# Interface mutations in a minibinder against Emericella nidulans AN7484

The surface covered by the binder consisted of several β-strands and their neighbouring loops on AN7484, an uncharacterized protein from Emericella nidulans. The binder was a helical minibinder of 82 residues.

Target sequence: MAGFASANLLERVPEDEVLPAEFTVKAPPETDIWAKPPSTERFNAPILYKSIPLDTFKRARVAFSANWSQKYDQGGLIIVLNGNSGDRKWVKTGIEFTHDKPHLSTVAKDRWADWSLLPVPSGGTGATLEVVREPDDSLWIYLIQGVQKSPIREVTWVFAEEDVRDAWIGVYAARPSSAGGDLVVNFASLIIEVTDSTTK

Starting binder sequence: NRIKRFKEKLDEKNKAIFIIILVGIEDYMYVLREKGVSDEELDEAVDEVMDELEEAYEKGELSKMTVEEAYELMEEAFKRVQ

The two are predicted to dock like this:
Amino acid sequence: MAGFASANLLERVPEDEVLPAEFTVKAPPETDIWAKPPSTERFNAPILYKSIPLDTFKRARVAFSANWSQKYDQGGLIIVLNGNSGDRKWVKTGIEFTHDKPHLSTVAKDRWADWSLLPVPSGGTGATLEVVREPDDSLWIYLIQGVQKSPIREVTWVFAEEDVRDAWIGVYAARPSSAGGDLVVNFASLIIEVTDSTTK
Amino acid sequence: NRIKRFKEKLDEKNKAIFIIILVGIEDYMYVLREKGVSDEELDEAVDEVMDELEEAYEKGELSKMTVEEAYELMEEAFKRVQ
């Protein structure tokens, strides 16, 4: 498996190695990942990822926390499908700060961004999320709360997509606001699990 | 409080497991409070978790704790009040 790489990241990340158990991603102001074609396309937020063949993906999981303070502050897991034409499809899932509190947030973008929100159940500043390829080839997203594993979103199309050169699996952070300086998101225990062999 | 003071002691190598424990404690307290577990019982479970973390820190063992061990620690402490 290739090592970690980054997009739009201000800080260097470890190359060709497993990440430290804890790490941060800093998002400067005016960064986002969003799509409302044809008028809006944002993809300038930092992403730390592994590039894999999509058909090898099993699951990814991470615990994370931040001092969310500006509207639309966000961080969590991201899957990016890089198409042959340069088109991207993606799913981001994590926490997004809106309506003056943190929410569990999932945005699925096939053509248009489709956003769902639920206040973080604990009322806390962090979460543990897991994204899983299930046997029916759907993507399921789970909130992990101790031993409990609660579904929060299904995305049915990710693994059916045929026009994918590579998939980025990793974490991201974004601060769409123009104020507040850098957002720092703390990540722990990022797991990206892939199959050992690509068997069709 | 106890959790904040402990966080202030931590260096970079110990922060990862602490994030997992913090998130886990918040989640357990939410779930169990909804089931009617008292604040006093929840505080006892948190104290048990923090006792173990502080002991591991003092022994230089905290950075060696695995994610699985962290979840087991929290599960053991919180199952007493379920």

All structures and changes in binding were computed, and none was measured at the bench. Each mutant was made from the running best and compared with it. The first running best was the starting design, which could not be placed reliably on the target.

## D27L

D27L, in binder helix 2, was predicted to be damaging. It replaced a carboxylate with a hydrophobic side chain of similar size, but neither design docked convincingly, so no contact could account for the loss.

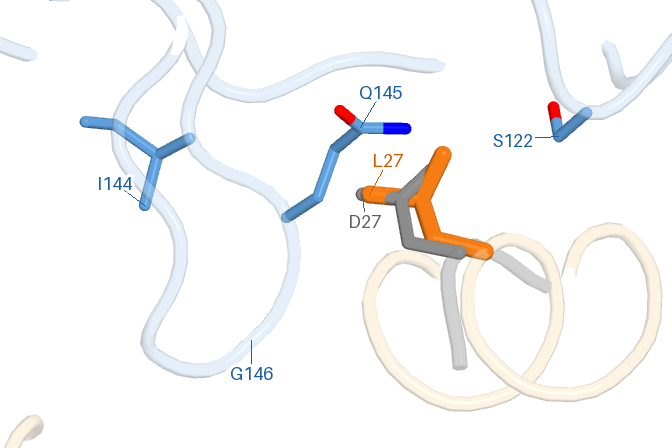
D27L is shown near target S122, I144, Q145 and G146, with the old side chain in gray, the new one in orange and target residues in blue. Only one of the repeated predictions is pictured each time, with dashes for its possible hydrogen bonds; the description keeps to bonds found in a majority of the models.

## I20H+Y30F+Y71Q+E75V

The modelled interface deteriorated with I20H+Y30F+Y71Q+E75V. Helix 2 gained an imidazole and lost a hydroxyl, while helix 4 lost an aromatic ring and a negative charge. Placement remained uncertain, and no single mutation could be blamed.

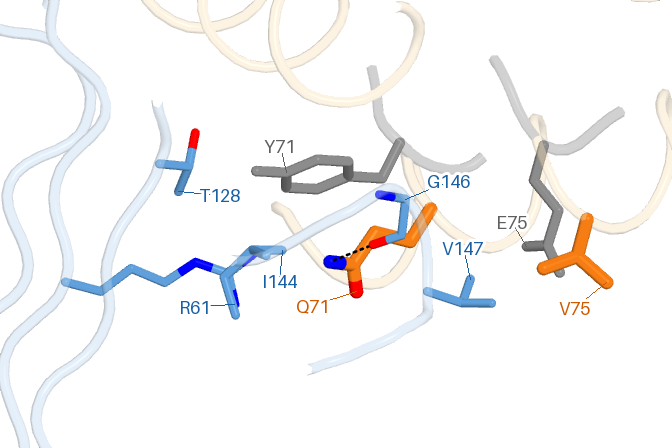
Y71Q and E75V are shown with target R61, T128, I144, G146 and V147.

## K15Y+Y28M+V31Y+V67T

The K15Y+Y28M+V31Y+V67T mutant was predicted to bind more weakly. Redistributing aromatic side chains along helix 2 and adding a hydroxyl to helix 4 produced no dependable binding mode, leaving the cause unresolved.

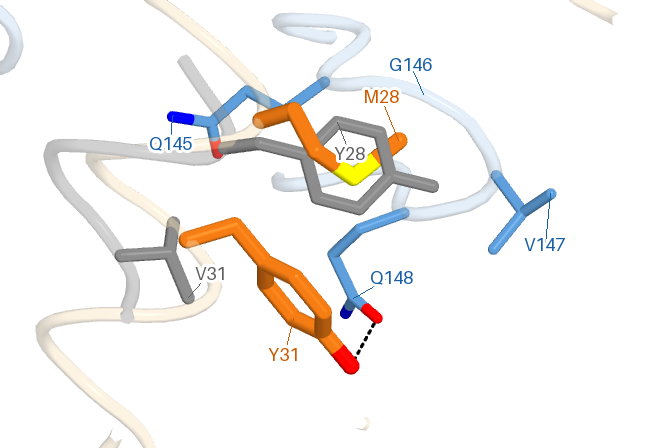
V31Y and Y28M are shown beside target Q145, G146, V147 and Q148.

## Y30M

With Y30M, the modelled interface deteriorated. A flexible thioether replaced a rigid aromatic ring in helix 2, but the complex was too uncertain to show whether packing had been lost.

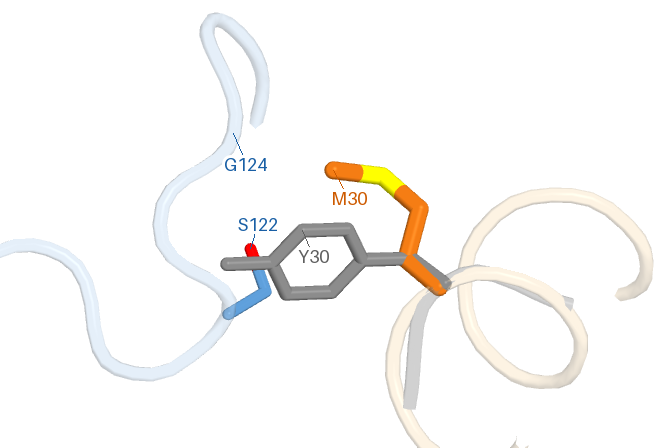
Y30M is shown near target S122 and G124, with the old binder superposed on the new pose.

## Y28A+V31Q+A45G

Y28A+V31Q+A45G was predicted to be damaging. It reduced hydrophobic bulk on helix 2 and put glycine, which generally destabilizes helices, into helix 3. No reliable contacts were available to test either explanation.

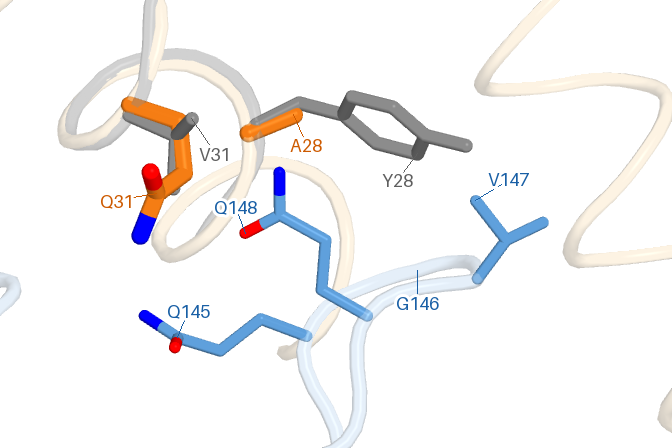
V31Q and Y28A are shown with the target segment from Q145 to Q148.

## Y28L

Y28L was predicted to be tolerated, with essentially no change, and was not retained. Exchanging an aromatic for an aliphatic side chain in helix 2 left the binder's position unresolved.

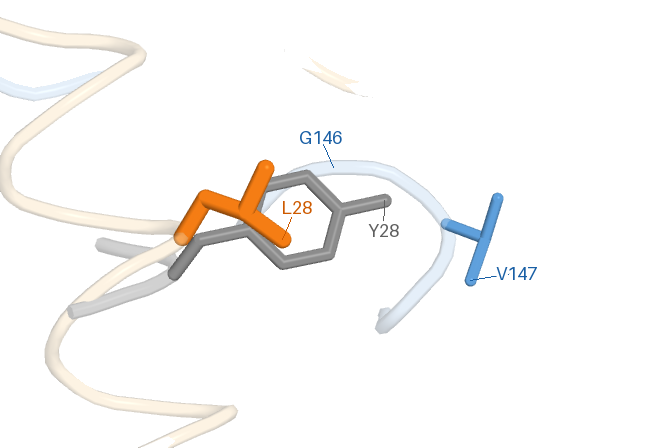
Y28L is shown beside target G146 and V147.

## E75F

Weaker binding was predicted for E75F. A hydrophobic ring in place of an acid on helix 4 did not settle the binder on the target, so contacts offered no explanation.

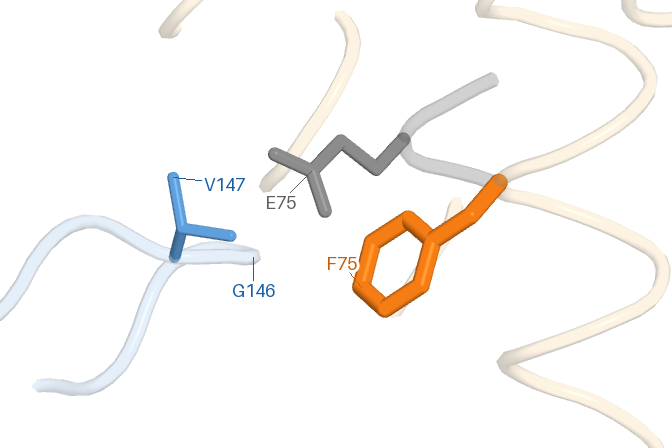
E75F is shown with target G146 and V147.

## K15L+I20M+V31T

K15L+I20M+V31T caused the modelled interface to deteriorate. These helix 2 mutations respectively removed a positive charge, added side-chain flexibility and introduced a hydroxyl. Docking was still ambiguous, and the starting design remained the running best.

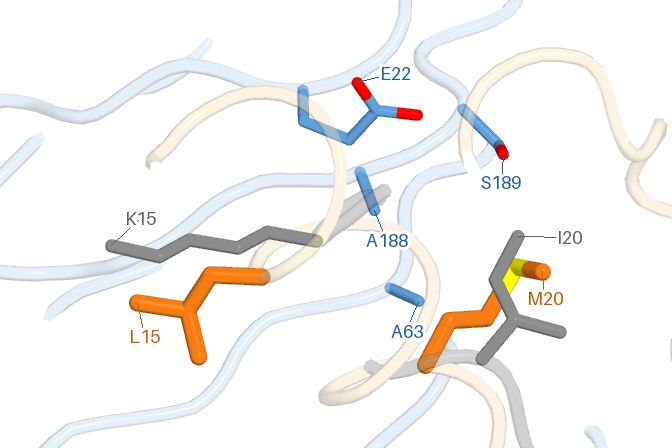
I20M and K15L are shown with target E22, A63, A188 and S189.

## E12S+V23I+D43N

The modelled interface improved greatly with E12S+V23I+D43N, which became the running best. The binder now took up a defined position. On helix 2, S12 hydrogen-bonded to the backbone of target A21 and E22, while I23 rested against target G126 and A127. Binder N43, in helix 3, made no persistent contact.

A small hydroxyl side chain probably suited the close approach to the backbone, where glutamate could have been repelled by target E22. Isoleucine's extra carbon may have filled space over the small glycine and alanine. The individual contributions were not separated.

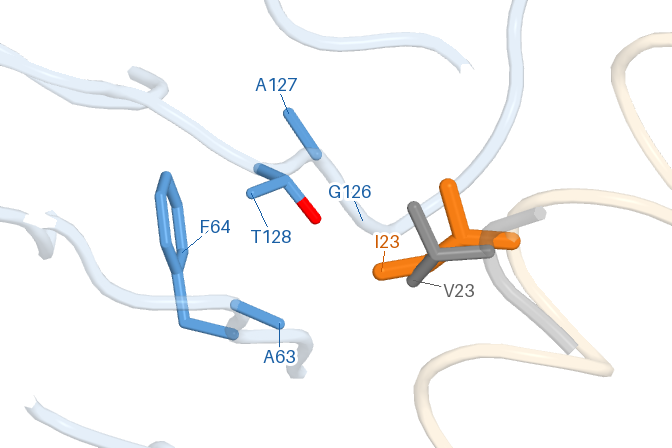
V23I is shown with target A63, F64, G126, A127 and T128.

## K7R+E8A+I19L+E48D

K7R+E8A+I19L+E48D was predicted to be slightly advantageous, and all four mutations were carried forward. In helix 1, K7 had only grazed target N186, whereas R7 formed a salt bridge with target E22. In helix 2, I19 had contacted target E22 and A188, whereas L19 lay across target A63, F64, N186 and A188. Binder positions 8 and 48 had no stable contacts before or after.

The small gain may have come from the new charge pair or from a better fit on the strands by leucine, which branches farther from the backbone than isoleucine.

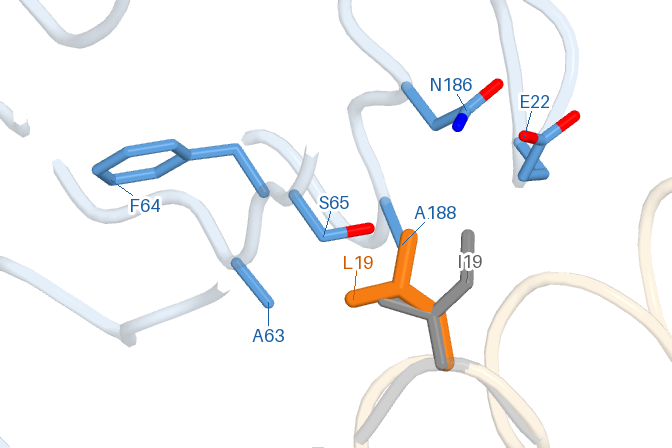
I19L is shown with target E22, A63, F64, S65, N186 and A188.

## M29K

The M29K mutant was predicted to bind more tightly and became the running best. Neither side chain at this helix 2 position steadily touched the target, and elsewhere binder E26 lost its packing against target G124. The contacts did not explain the gain, although lysine may have suited a solvent-facing position on an acidic binder.

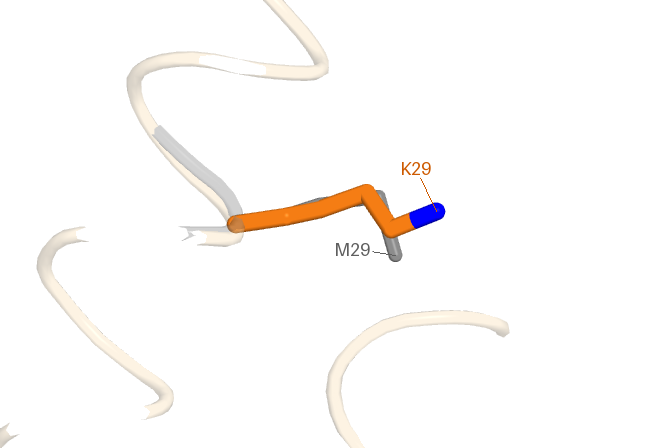
M29K is shown, with no target residue near enough to be drawn.

## K15H

K15H was predicted to be severely damaging. In helix 2, K15 had lain against target E22; H15 kept this contact and added a hydrogen bond. However, binder S12 lost its bonds to the backbone of target A21 and E22, and binder A16 lost contact with E22. New contacts formed from binder L19 to target F187 and binder I23 to target A63, along with a hydrogen bond from binder Y71 to target R61.

The shorter, largely neutral ring may have shifted the helix, while a flexible, positive lysine better suited the glutamate. The added contacts evidently did not compensate.

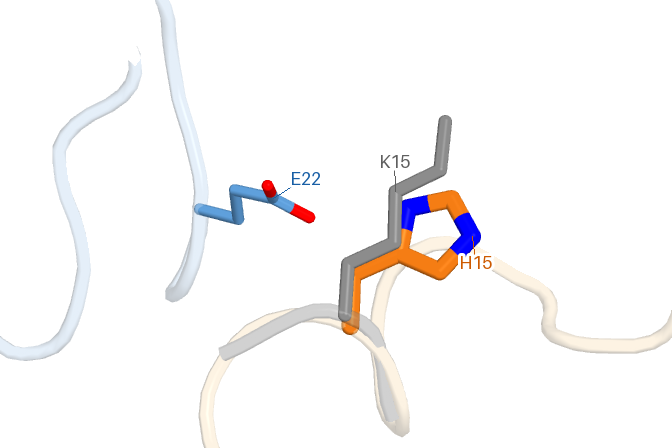
K15H is shown beside target E22.

## D11N+I21S+V67G

The modelled interface fared about the same with D11N+I21S+V67G, so the running best was kept. These positions, in a loop, helix 2 and helix 4 respectively, made no lasting target contacts in either design, which probably explained the tolerance. Binder Y71 lost its hydrogen bond to the backbone of target G146, while binder A16 and E68 gained packing against target A188 and V147, respectively.

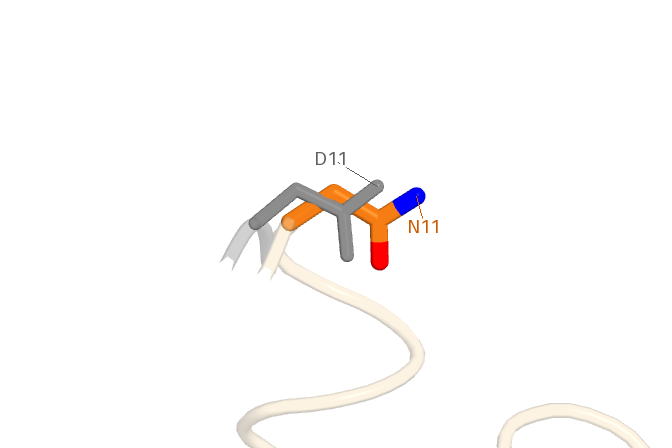
D11N is shown, with no target residue close enough to appear.

## K15R+A16S+L19K+I23V

Far weaker binding was predicted for K15R+A16S+L19K+I23V, and the binder no longer had a defined position. All four original helix 2 residues had touched the target: K15 at E22, A16 at A21 and E22, L19 around A63 and A188, and I23 at G126 and A127. Burying a lysine charge at position 19 was plausibly costly, as was shortening residue 23, but neither effect was isolated.

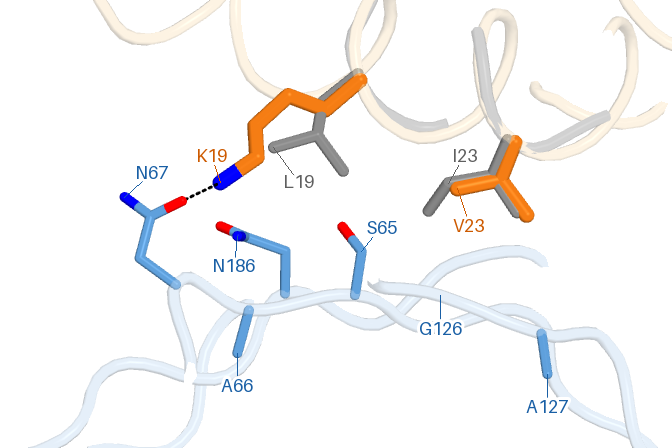
L19K and I23V are shown with target S65, A66, N67, G126, A127 and N186, with the old binder superposed on the new pose.

## D27Q

The modelled interface deteriorated with D27Q. In helix 2, both aspartate and glutamine hydrogen-bonded to target Q145 and packed against it. Binder A16 lost contact with target E22, binder S12 gained contact with target P20, and binder E26 touched target G124 and bonded to the backbone of target T125. The longer, neutral side chain may have preserved its partner at the cost of nudging the helix, although the lost charge could also have mattered.

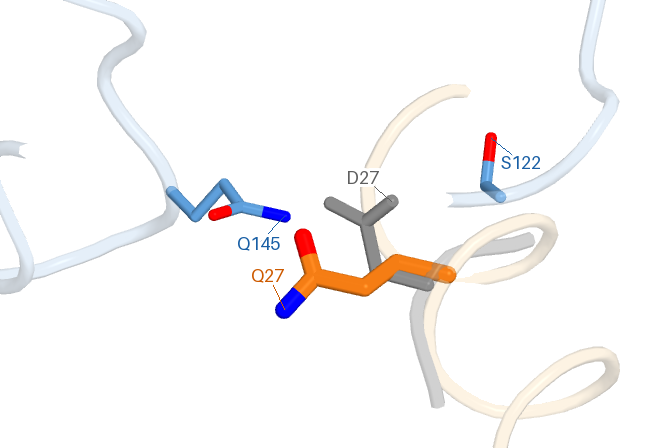
D27Q is shown with target S122 and Q145.

## R7K+S12D+L19F

R7K+S12D+L19F was predicted to be highly damaging. The salt bridge from binder position 7 and the backbone hydrogen bonds from position 12 disappeared. Binder K15 and A16 also left target E22, and binder I20 left target A63. F19 kept leucine's partners and reached target S65 and F187, while binder Y28 engaged target G146 and V147, and binder Y71 bonded to target R61.

Aspartate may have been repelled by target E22, or the larger ring may have displaced the helix. As with K15H, broader contact on the strands accompanied a poorer hold around that glutamate.

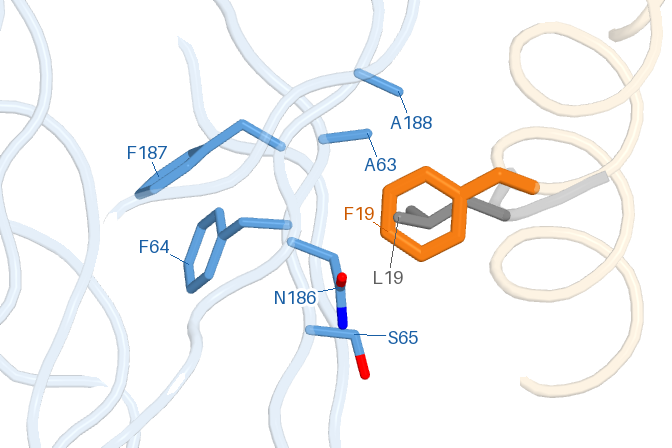
L19F is shown with target A63, F64, S65, N186, F187 and A188.

## K7R+E8A+E12S+I19L+V23I+M29K+D43N+E48D

The best design overall was the one obtained on adding M29K. Its modelled interface was confidently placed and greatly improved over the start.

Final binder sequence: NRIKRFRAKLDSKNKAIFLIILIGIEDYKYVLREKGVSDEELNEAVDDVMDELEEAYEKGELSKMTVEEAYELMEEAFKRVQ

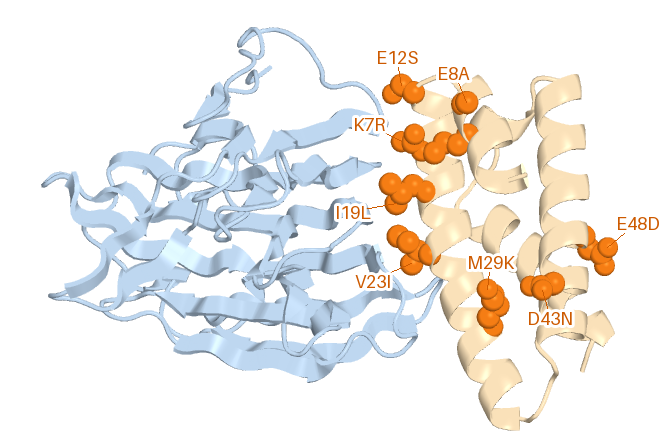
The whole final complex is shown with the target in pale blue, the binder in pale orange and side chains that differ from the start as orange spheres.

The predictions favored an interface carried mainly by helix 2. Around target A21 and E22, they favored a small hydrogen-bonding serine at binder position 12, lysine at 15 and alanine at 16, with arginine at 7 supplying a salt bridge. Over target A63, G126, A127 and A188, they favored medium-sized aliphatic side chains, namely binder L19, I20 and I23. Farther along, a short aspartate at 27 paired with target Q145, binder Y30 covered target P121 and S122, and binder Y71 reached from helix 4 to target Q145 and G146.

The clearest substitutions to avoid, each tested alone in a defined complex, were histidine at 15 and glutamine at 27. Combined mutants argued less directly against an acid at 12, a charged or bulky residue at 19 and a smaller one at 23. Overall, the predictions favored preserving the network around target E22 over adding contacts elsewhere.